The target is a stress-response A/B barrel domain-containing protein from Ceratobasidiaceae.

Target sequence: MSDRFVVFVTIVPKTPEQQKDVVQLLHDVRPAWLALPGSLSHDVGTAKDGDELGTVYLTEIYSSPQGLTDFSKIPEHDQMKEKLMPIIQADKLVITQVVTNGEFSK

Starting nanobody binder, numbered sequentially along its chain: QVQLQESGGGLVQPGGSLRLSCAASGFTLIQHAMSWVRQAPGEGREWVSGIDSFEGATDYADSVKGRFTIARDNVKNTLYLLMDSLKSDDTAVYYCAKGRKFSITEDLSDFDSWGQGTQVTVSS

A model of the two together, with the target as the first chain:
């Protein structure tokens, strides 16, 4: 029984100075994302010690793959990507989809 | 410029399987929403399946859900449609289509580039 559908995304901005802009775009979509019934967790991070590329890491957790599909259909998804595309190195985008087989929490 | 070339169609018996391919050139496939659309003889075009830009969310028409799988290979810049449990009603020309927007769309007017199509024929 799969508990969750997890999407890991690695985003390299076109310049390291644009890291903040990438983070802001990801944060700006959160309210619309959280309103969807399948959305569980949306975490945006950067390297603990920094890095010269300014890489941004995104983890999205859904109750099922349908959650990602529902997000892909709202206007805020398209609007976010319109702003994101010009400021990222799209050829370095890494996306990994995972089904977890259990949960551990405190 | 932008070119989409489908392949992998053919004649297959009911219950059979096929894999369609769509080789993309002139653009990076992962950056766009992509779809498969089919046209049965004498019918209009019907959206079959889509995959969104980047995250790869997928969606399917009810008529193919559970039988068809959309996938992509970003290294080969190629879109796939894996078709299982084929029925006579699946007989159609299958087109690969590039979306104007980043999100999955079933609206045929939102596609700005089309392939030439590949024929799938399911008959006993």

All structures and binding effects described here are computed predictions, not measurements.

## Design 1

Binder Ile104, in CDR3, only grazes target Ser72. If we make p.Ile104Leu, do we lose affinity?

Prediction: No, we gain it. Leu104 rests against target Thr69 and Ser72 and hydrogen-bonds to Ser72 through its backbone. Leucine branches farther from the backbone, which may let the loop settle against this helix. This design becomes the template, the best so far and the basis for further mutations.

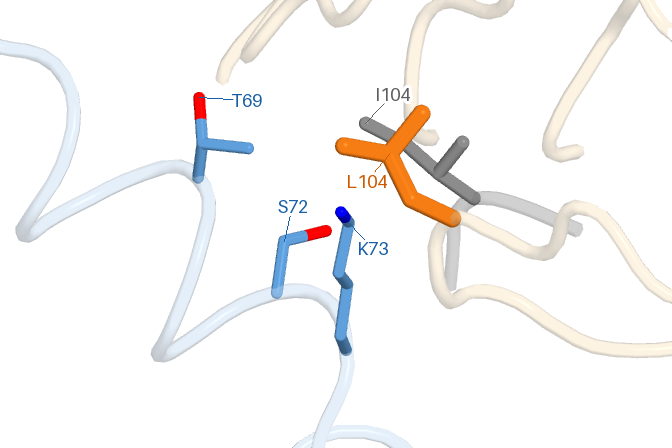
The p.Ile104Leu site, with the old side chain gray, the new one orange, and target Thr69, Ser72 and Lys73 blue. Here and below, any dashes link polar atoms that lie close in one sampled model; the text follows the consensus of the predictions, so the two can differ.

## Design 2

Binder Glu55, in CDR2, forms a salt bridge with target Lys81 and contacts Leu68, His77, Ile95 and Gln97; Leu104 meets target Thr69 and Ser72. Would p.Glu55His with p.Leu104His bind better or worse than the template?

Prediction: Far worse. The binder shifts, His55 reaches target Glu60 and Phe71 but lacks the salt bridge, and His104 makes no lasting contact. Either mutation could be responsible.

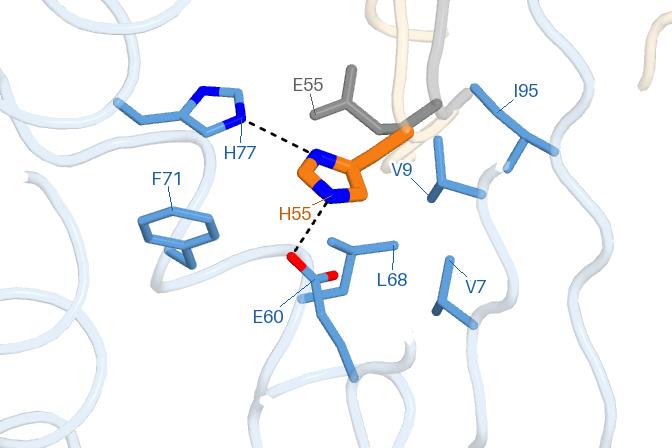
The p.Glu55His site, with target Glu60, Leu68, Phe71 and His77.

## Design 3

Binder Ser53, in CDR2, hydrogen-bonds to target Lys81, while Leu104 lies against target Thr69 and Ser72. How does p.Ser53Gln with p.Leu104Tyr affect complex formation?

Prediction: It is strongly disfavoured. No reliable binding arrangement emerges, so contacts cannot explain the result. Both replacements are larger, making crowding one possibility.

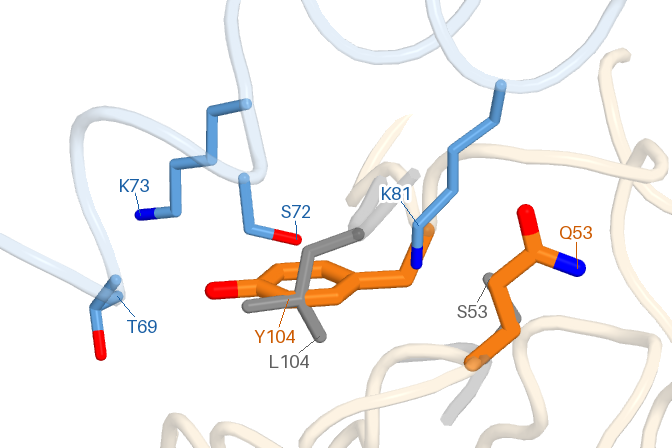
The p.Ser53Gln and p.Leu104Tyr variant laid onto the template's pose, with target Thr69, Ser72, Lys73 and Lys81.

## Design 4

Binder Gln31, in CDR1, has no stable target contact in the template. Does p.Gln31Glu make a weaker binder?

Prediction: Not weaker, just about equivalent. Glu31 also stays clear of the target, so its charge probably has little to act on. The template stays.

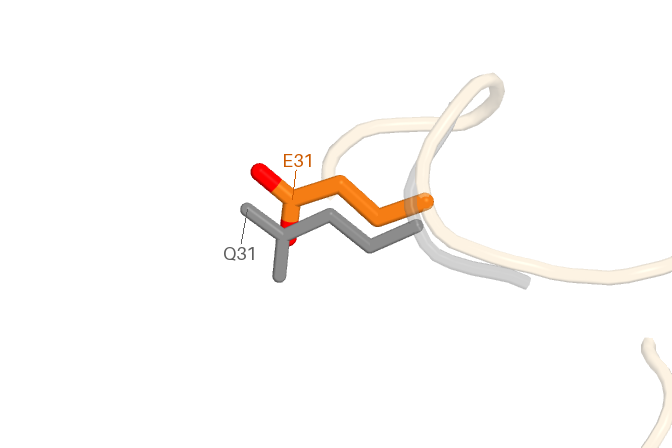
The p.Gln31Glu site, with no target residue close enough to draw.

## Design 5

Binder Gln31 lacks a steady partner, whereas Leu104 engages target Thr69 and Ser72. If we make p.Gln31Met and p.Leu104Ile, do we lose affinity?

Prediction: No, affinity is roughly kept. Met31 reaches the nonpolar target residues Met85, Ile88 and Ala90, while Ile104 disengages. The new hydrophobic contact may offset giving up leucine. Neither mutation is carried forward.

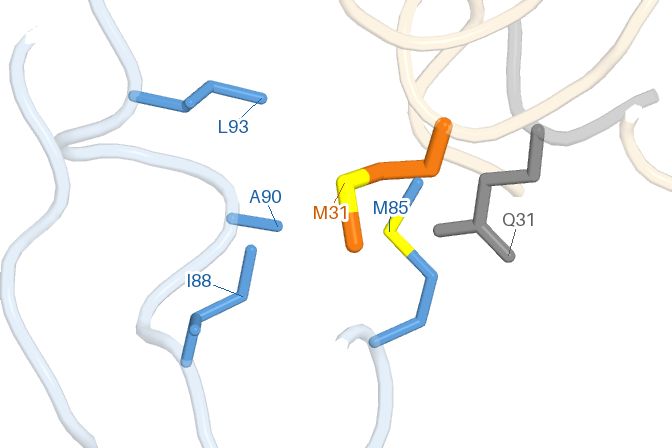
The p.Gln31Met site, with target Met85, Ile88, Ala90 and Leu93.

## Design 6

Binder Asp52, in CDR2, hydrogen-bonds to target Ser72, as does the backbone of binder Leu104. Would p.Asp52Glu with p.Leu104Ile bind better or worse than the template?

Prediction: Far worse. Glu52 bonds with target Ser72, His77 and Lys81, but Ile104 only brushes the helix. The added polar contacts apparently cannot make up for a poorer fit, though this pair does not show each mutation's share.

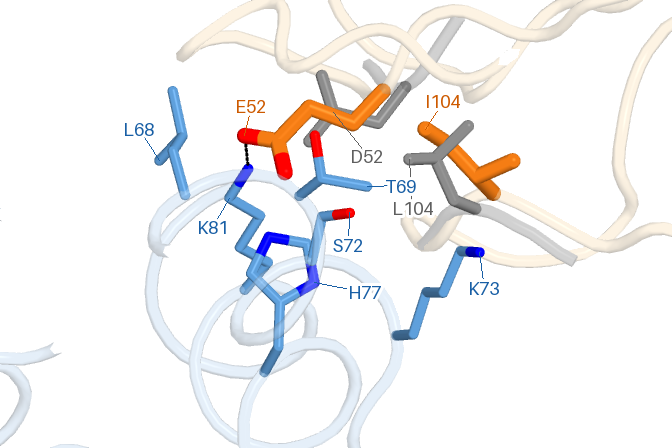
The p.Asp52Glu and p.Leu104Ile sites, with target Ser72, Lys73, His77 and Lys81.

## Design 7

Binder Glu55 pairs with target Lys81 and hydrogen-bonds to His77. What does p.Glu55Gln do to complex formation?

Prediction: It leaves it essentially unaffected. Gln55 hydrogen-bonds to target Glu60 and Lys81 and touches Val7 and Leu68. A neutral amide of similar length seems able to replace the salt bridge with hydrogen bonds. The template keeps Glu55.

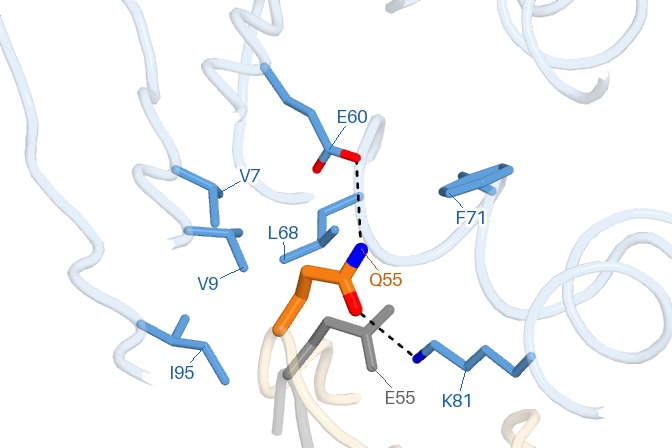
The p.Glu55Gln site, with target Val7, Glu60, Leu68 and Lys81.

## Design 8

Binder Ser103, in CDR3, hydrogen-bonds to target His77 and the backbones of Ser72 and Asp78. Does p.Ser103His weaken the binder?

Prediction: Yes, it is weaker. His103 engages only target Asp78, and binder Leu104 loses target Thr69. The ring is probably too bulky for the space serine occupies.

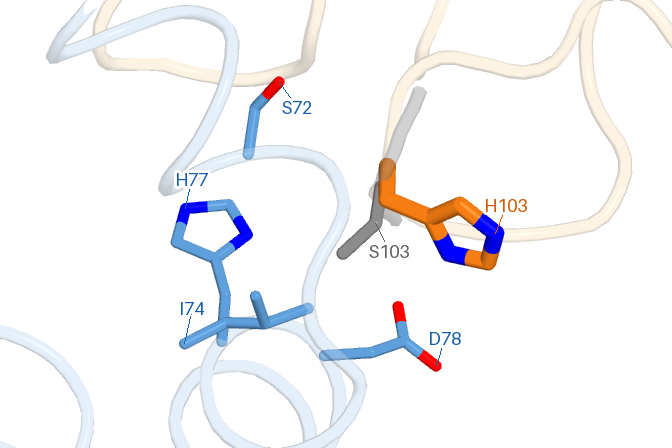
The p.Ser103His site, with target Ser72, His77 and Asp78.

## Design 9

Binder Ser103 again starts out bonded to target Ser72, His77 and Asp78. If we make p.Ser103Asp, do we lose affinity?

Prediction: No, affinity stays about the same. Asp103 forms a salt bridge with target Lys81 but sits near the like-charged Asp78. Attraction and repulsion may cancel for this compact side chain. The template keeps Ser103.

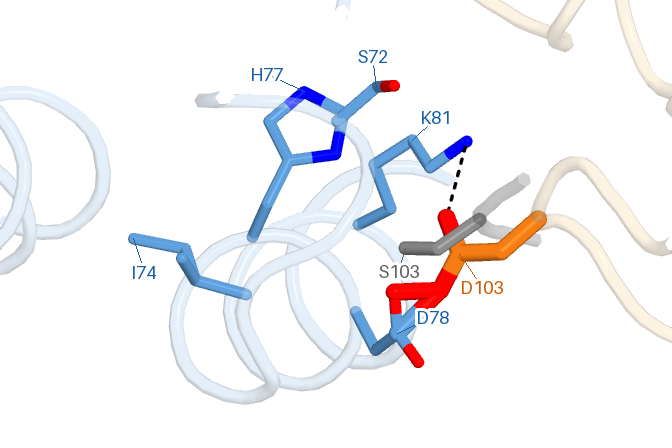
The p.Ser103Asp site, with target His77, Asp78 and Lys81.

## Design 10

Binder Asp52 touches and hydrogen-bonds to target Ser72. Would p.Asp52Glu alone bind better or worse than the template?

Prediction: Worse. Glu52 gains a salt bridge with target Lys81 but loses the Ser72 hydrogen bond, and binder Glu55 and Leu104 also shed contacts. With charge unchanged, the extra length probably disturbs these neighbours.

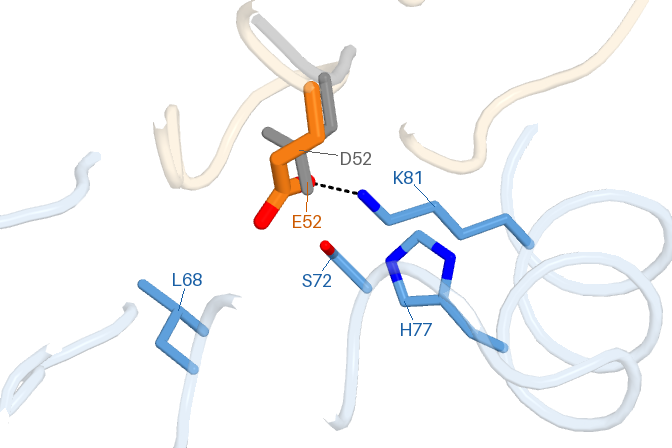
The p.Asp52Glu site, with target Leu68, Ser72, His77 and Lys81.

## Design 11

Binder Ser53 hydrogen-bonds to target Lys81 through its side chain and backbone. How does p.Ser53Thr affect complex formation?

Prediction: It changes little. Thr53 keeps the side-chain bond to Lys81, though not the backbone one. Preserving a small, hydroxyl-bearing residue seems sufficient. The template is unchanged.

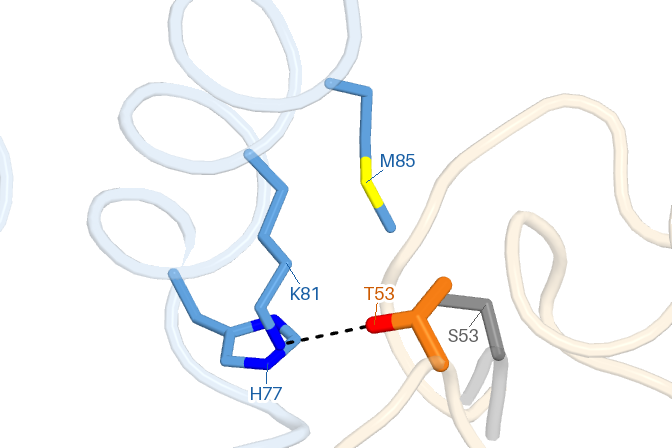
The p.Ser53Thr site, with target His77, Lys81 and Met85.

## Design 12

Neither Gln31 nor Gly99, in the binder's CDR1 and CDR3, touches the target consistently. Does p.Gln31Glu with p.Gly99Ala make a weaker binder?

Prediction: Not weaker; stronger, in fact. Neither new residue engages the target, so direct contacts do not explain the gain. Nearby, binder Ser103 settles against target Asp78, and Leu104 reaches target Lys73. Since p.Gln31Glu alone is neutral, alanine may be stiffening CDR3, although a joint effect is possible. Both mutations enter the template.

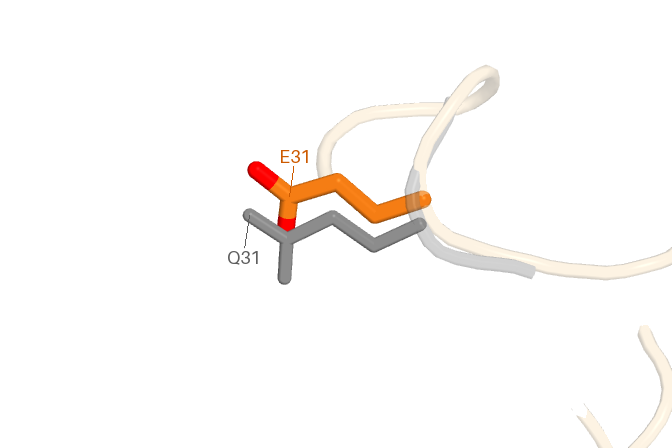
The p.Gln31Glu site, with no target residue near enough to show.

## Design 13

Binder Ser103 now hydrogen-bonds to target His77 and Asp78. If we make p.Ser103Arg, do we lose affinity?

Prediction: Yes, affinity falls sharply. Arg103 forms a salt bridge with Asp78 but loses His77, and binder Leu104 leaves target Thr69. As with histidine, bulk is the likely problem, even with a complementary charge.

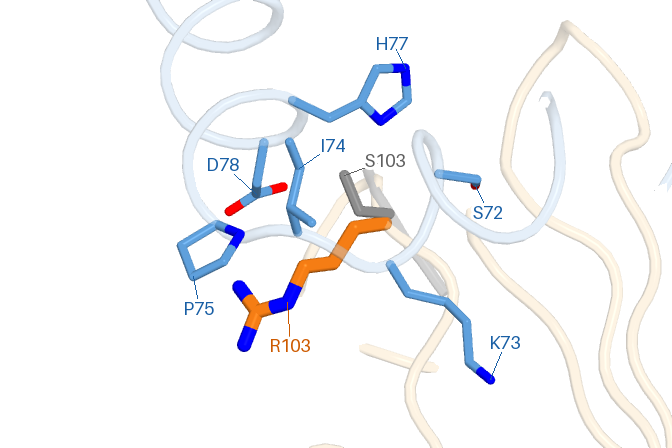
The p.Ser103Arg site, with target Ser72, His77 and Asp78.

## Design 14

In the binder's CDR2, Glu55 and Asp59 form salt bridges with target Lys81 and Lys73, respectively. Would p.Glu55Ser with p.Asp59Phe bind better or worse than the template?

Prediction: Far worse. Ser55 only skims the target, Phe59 leans on target Thr69 and Lys73 without charge pairing, and the binder shifts. Removing these acidic anchors probably unseats the loop, but their separate effects are unknown.

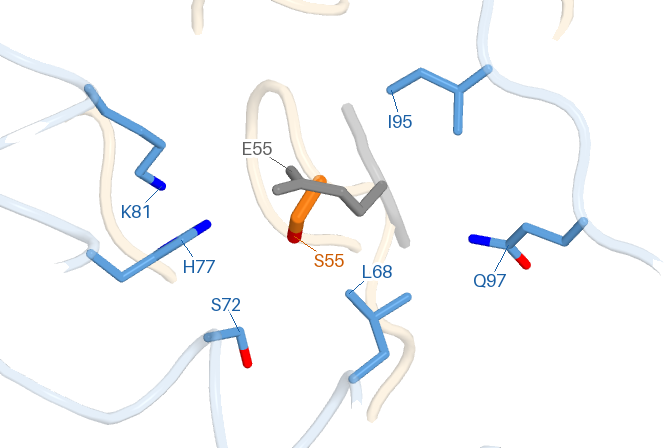
The p.Glu55Ser site, with target Leu68, His77, Lys81 and Gln97.

## Design 15

Binder Leu104 lies across target Thr69, Ser72 and Lys73. What does p.Leu104Ala do to complex formation?

Prediction: It is strongly disfavoured. Ala104 scarcely reaches Ser72, and its backbone hydrogen bonds disappear. Leucine's side chain probably both covers the helix surface and holds the loop's backbone where it can bond.

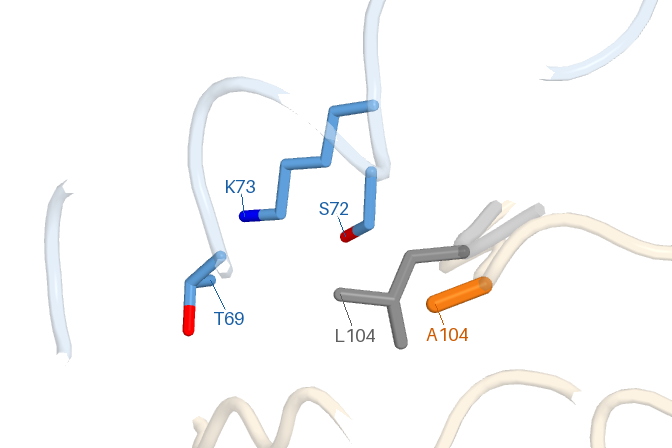
The p.Leu104Ala site, with target Thr69, Ser72 and Lys73.

## Design 16

Binder Phe54, in CDR2, rests on target Met85 and Leu93. Does p.Phe54Met weaken the binder?

Prediction: No, it strengthens it. Met54 keeps those partners and adds target Ile11, Lys81 and Leu84, while binder Ile30 gains target Leu93 and Ile95. A flexible chain may enter this hydrophobic patch between helix and strand more easily than a rigid ring. The mutation joins the template.

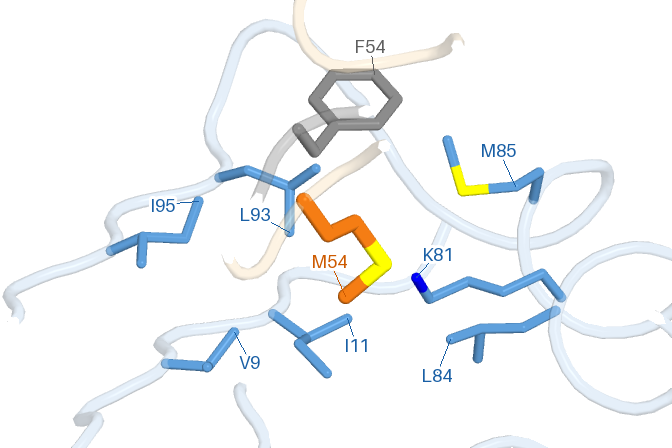
The p.Phe54Met site, with target Ile11, Lys81, Leu84, Met85 and Leu93.

## Design 17

Binder Ile30, in CDR1, now touches target Leu93 and Ile95. If we make p.Ile30Ser, do we lose affinity?

Prediction: Yes, affinity falls. Ser30 has no lasting contact, and binder Met54 loses target Ile11. Serine is probably too short and polar to cover this hydrophobic surface.

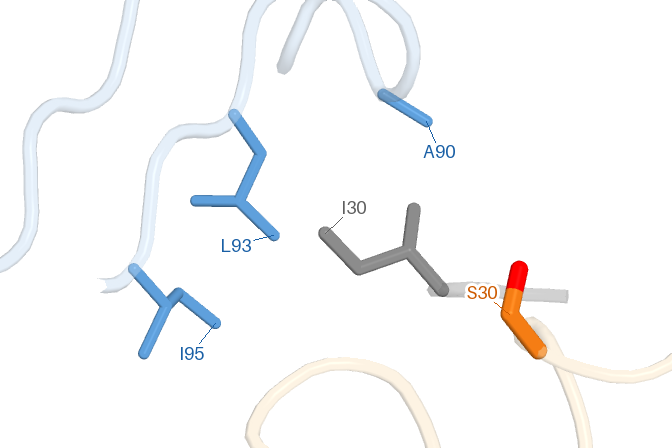
The p.Ile30Ser site, with target Ala90, Leu93 and Ile95.

## Design 18

Binder Ile30 meets target Leu93 and Ile95, while Phe102, in CDR3, covers target Lys81, Glu82 and Met85. Would p.Ile30Arg with p.Phe102Leu bind better or worse than the template?

Prediction: Far worse. Arg30 only grazes target Ala90 and Leu93, Leu102 misses target Met85, and binder Met54 loses target Ile11 and Leu84. Reduced hydrophobic contact is the likely cause, though neither mutation is tested alone.

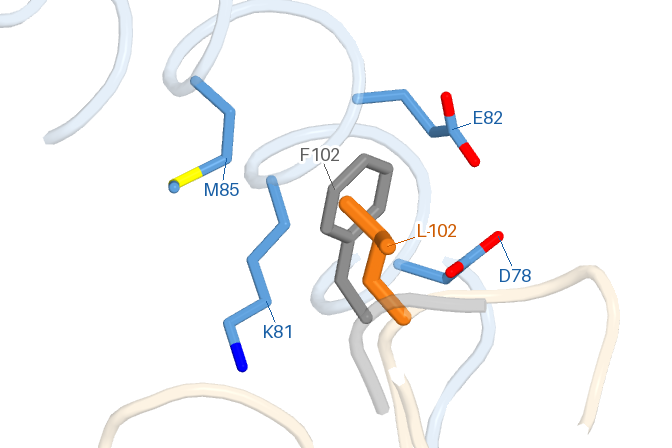
The p.Phe102Leu site, with target Asp78, Lys81, Glu82 and Met85.

## Design 19

Binder Phe102 spans target Lys81, Glu82 and Met85, and Ser103 hydrogen-bonds to target His77 and Asp78. How does p.Phe102His with p.Ser103Val affect complex formation?

Prediction: It stays about the same. His102 preserves phenylalanine's contacts, and Val103 nestles against target Ser72, His77 and Asp78 without hydrogen bonds. Keeping a ring followed by a compact residue may preserve the fit. Neither mutation is adopted.

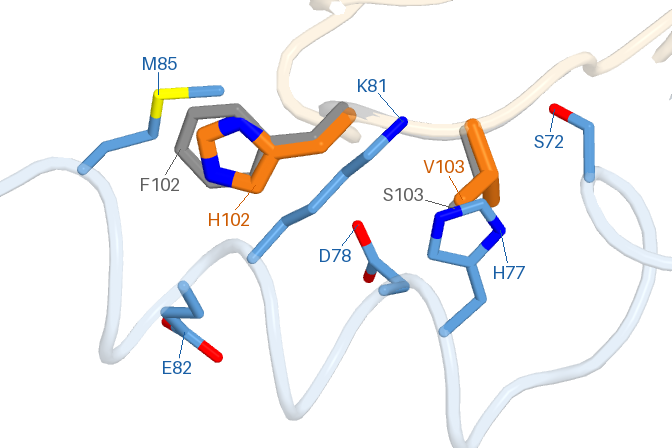
The p.Phe102His and p.Ser103Val sites, with target Ser72, His77, Asp78, Lys81, Glu82 and Met85.

## What the target wants

The best overall is Design 16, which carries p.Gln31Glu, p.Phe54Met, p.Gly99Ala and p.Ile104Leu. It is predicted to bind far better than the starting nanobody, with a confidently modelled interface.

Final sequence: QVQLQESGGGLVQPGGSLRLSCAASGFTLIEHAMSWVRQAPGEGREWVSGIDSMEGATDYADSVKGRFTIARDNVKNTLYLLMDSLKSDDTAVYYCAKARKFSLTEDLSDFDSWGQGTQVTVSS

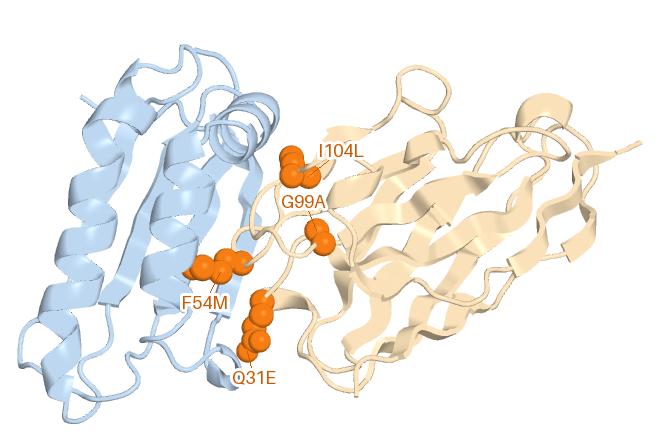
The final complex, with the target pale blue, the binder pale orange and side chains that differ from the start as orange spheres.

The predictions favour well-shaped hydrophobic side chains on the binder: Leu104 against the target helix at Thr69, Ser72 and Lys73, Met54 in the patch around target Ile11, Leu84 and Met85, and Ile30 over target Leu93 and Ile95. A ring at binder position 102 appears to suit target Met85, and Ala99, tested only alongside Glu31, may help indirectly.

Among the binder's polar positions, they favour the short Asp52 beside target Ser72, serine or threonine at 53 and glutamate or glutamine at 55 for target Lys81, and a compact residue at 103. Binder Asp59 pairs with target Lys73, although its own contribution is not isolated.

The changes to avoid, on these predictions, are enlarging position 103 to histidine or arginine, lengthening Asp52, shrinking Leu104 and making position 30 polar. A new salt bridge is not expected to rescue a side chain that fits poorly.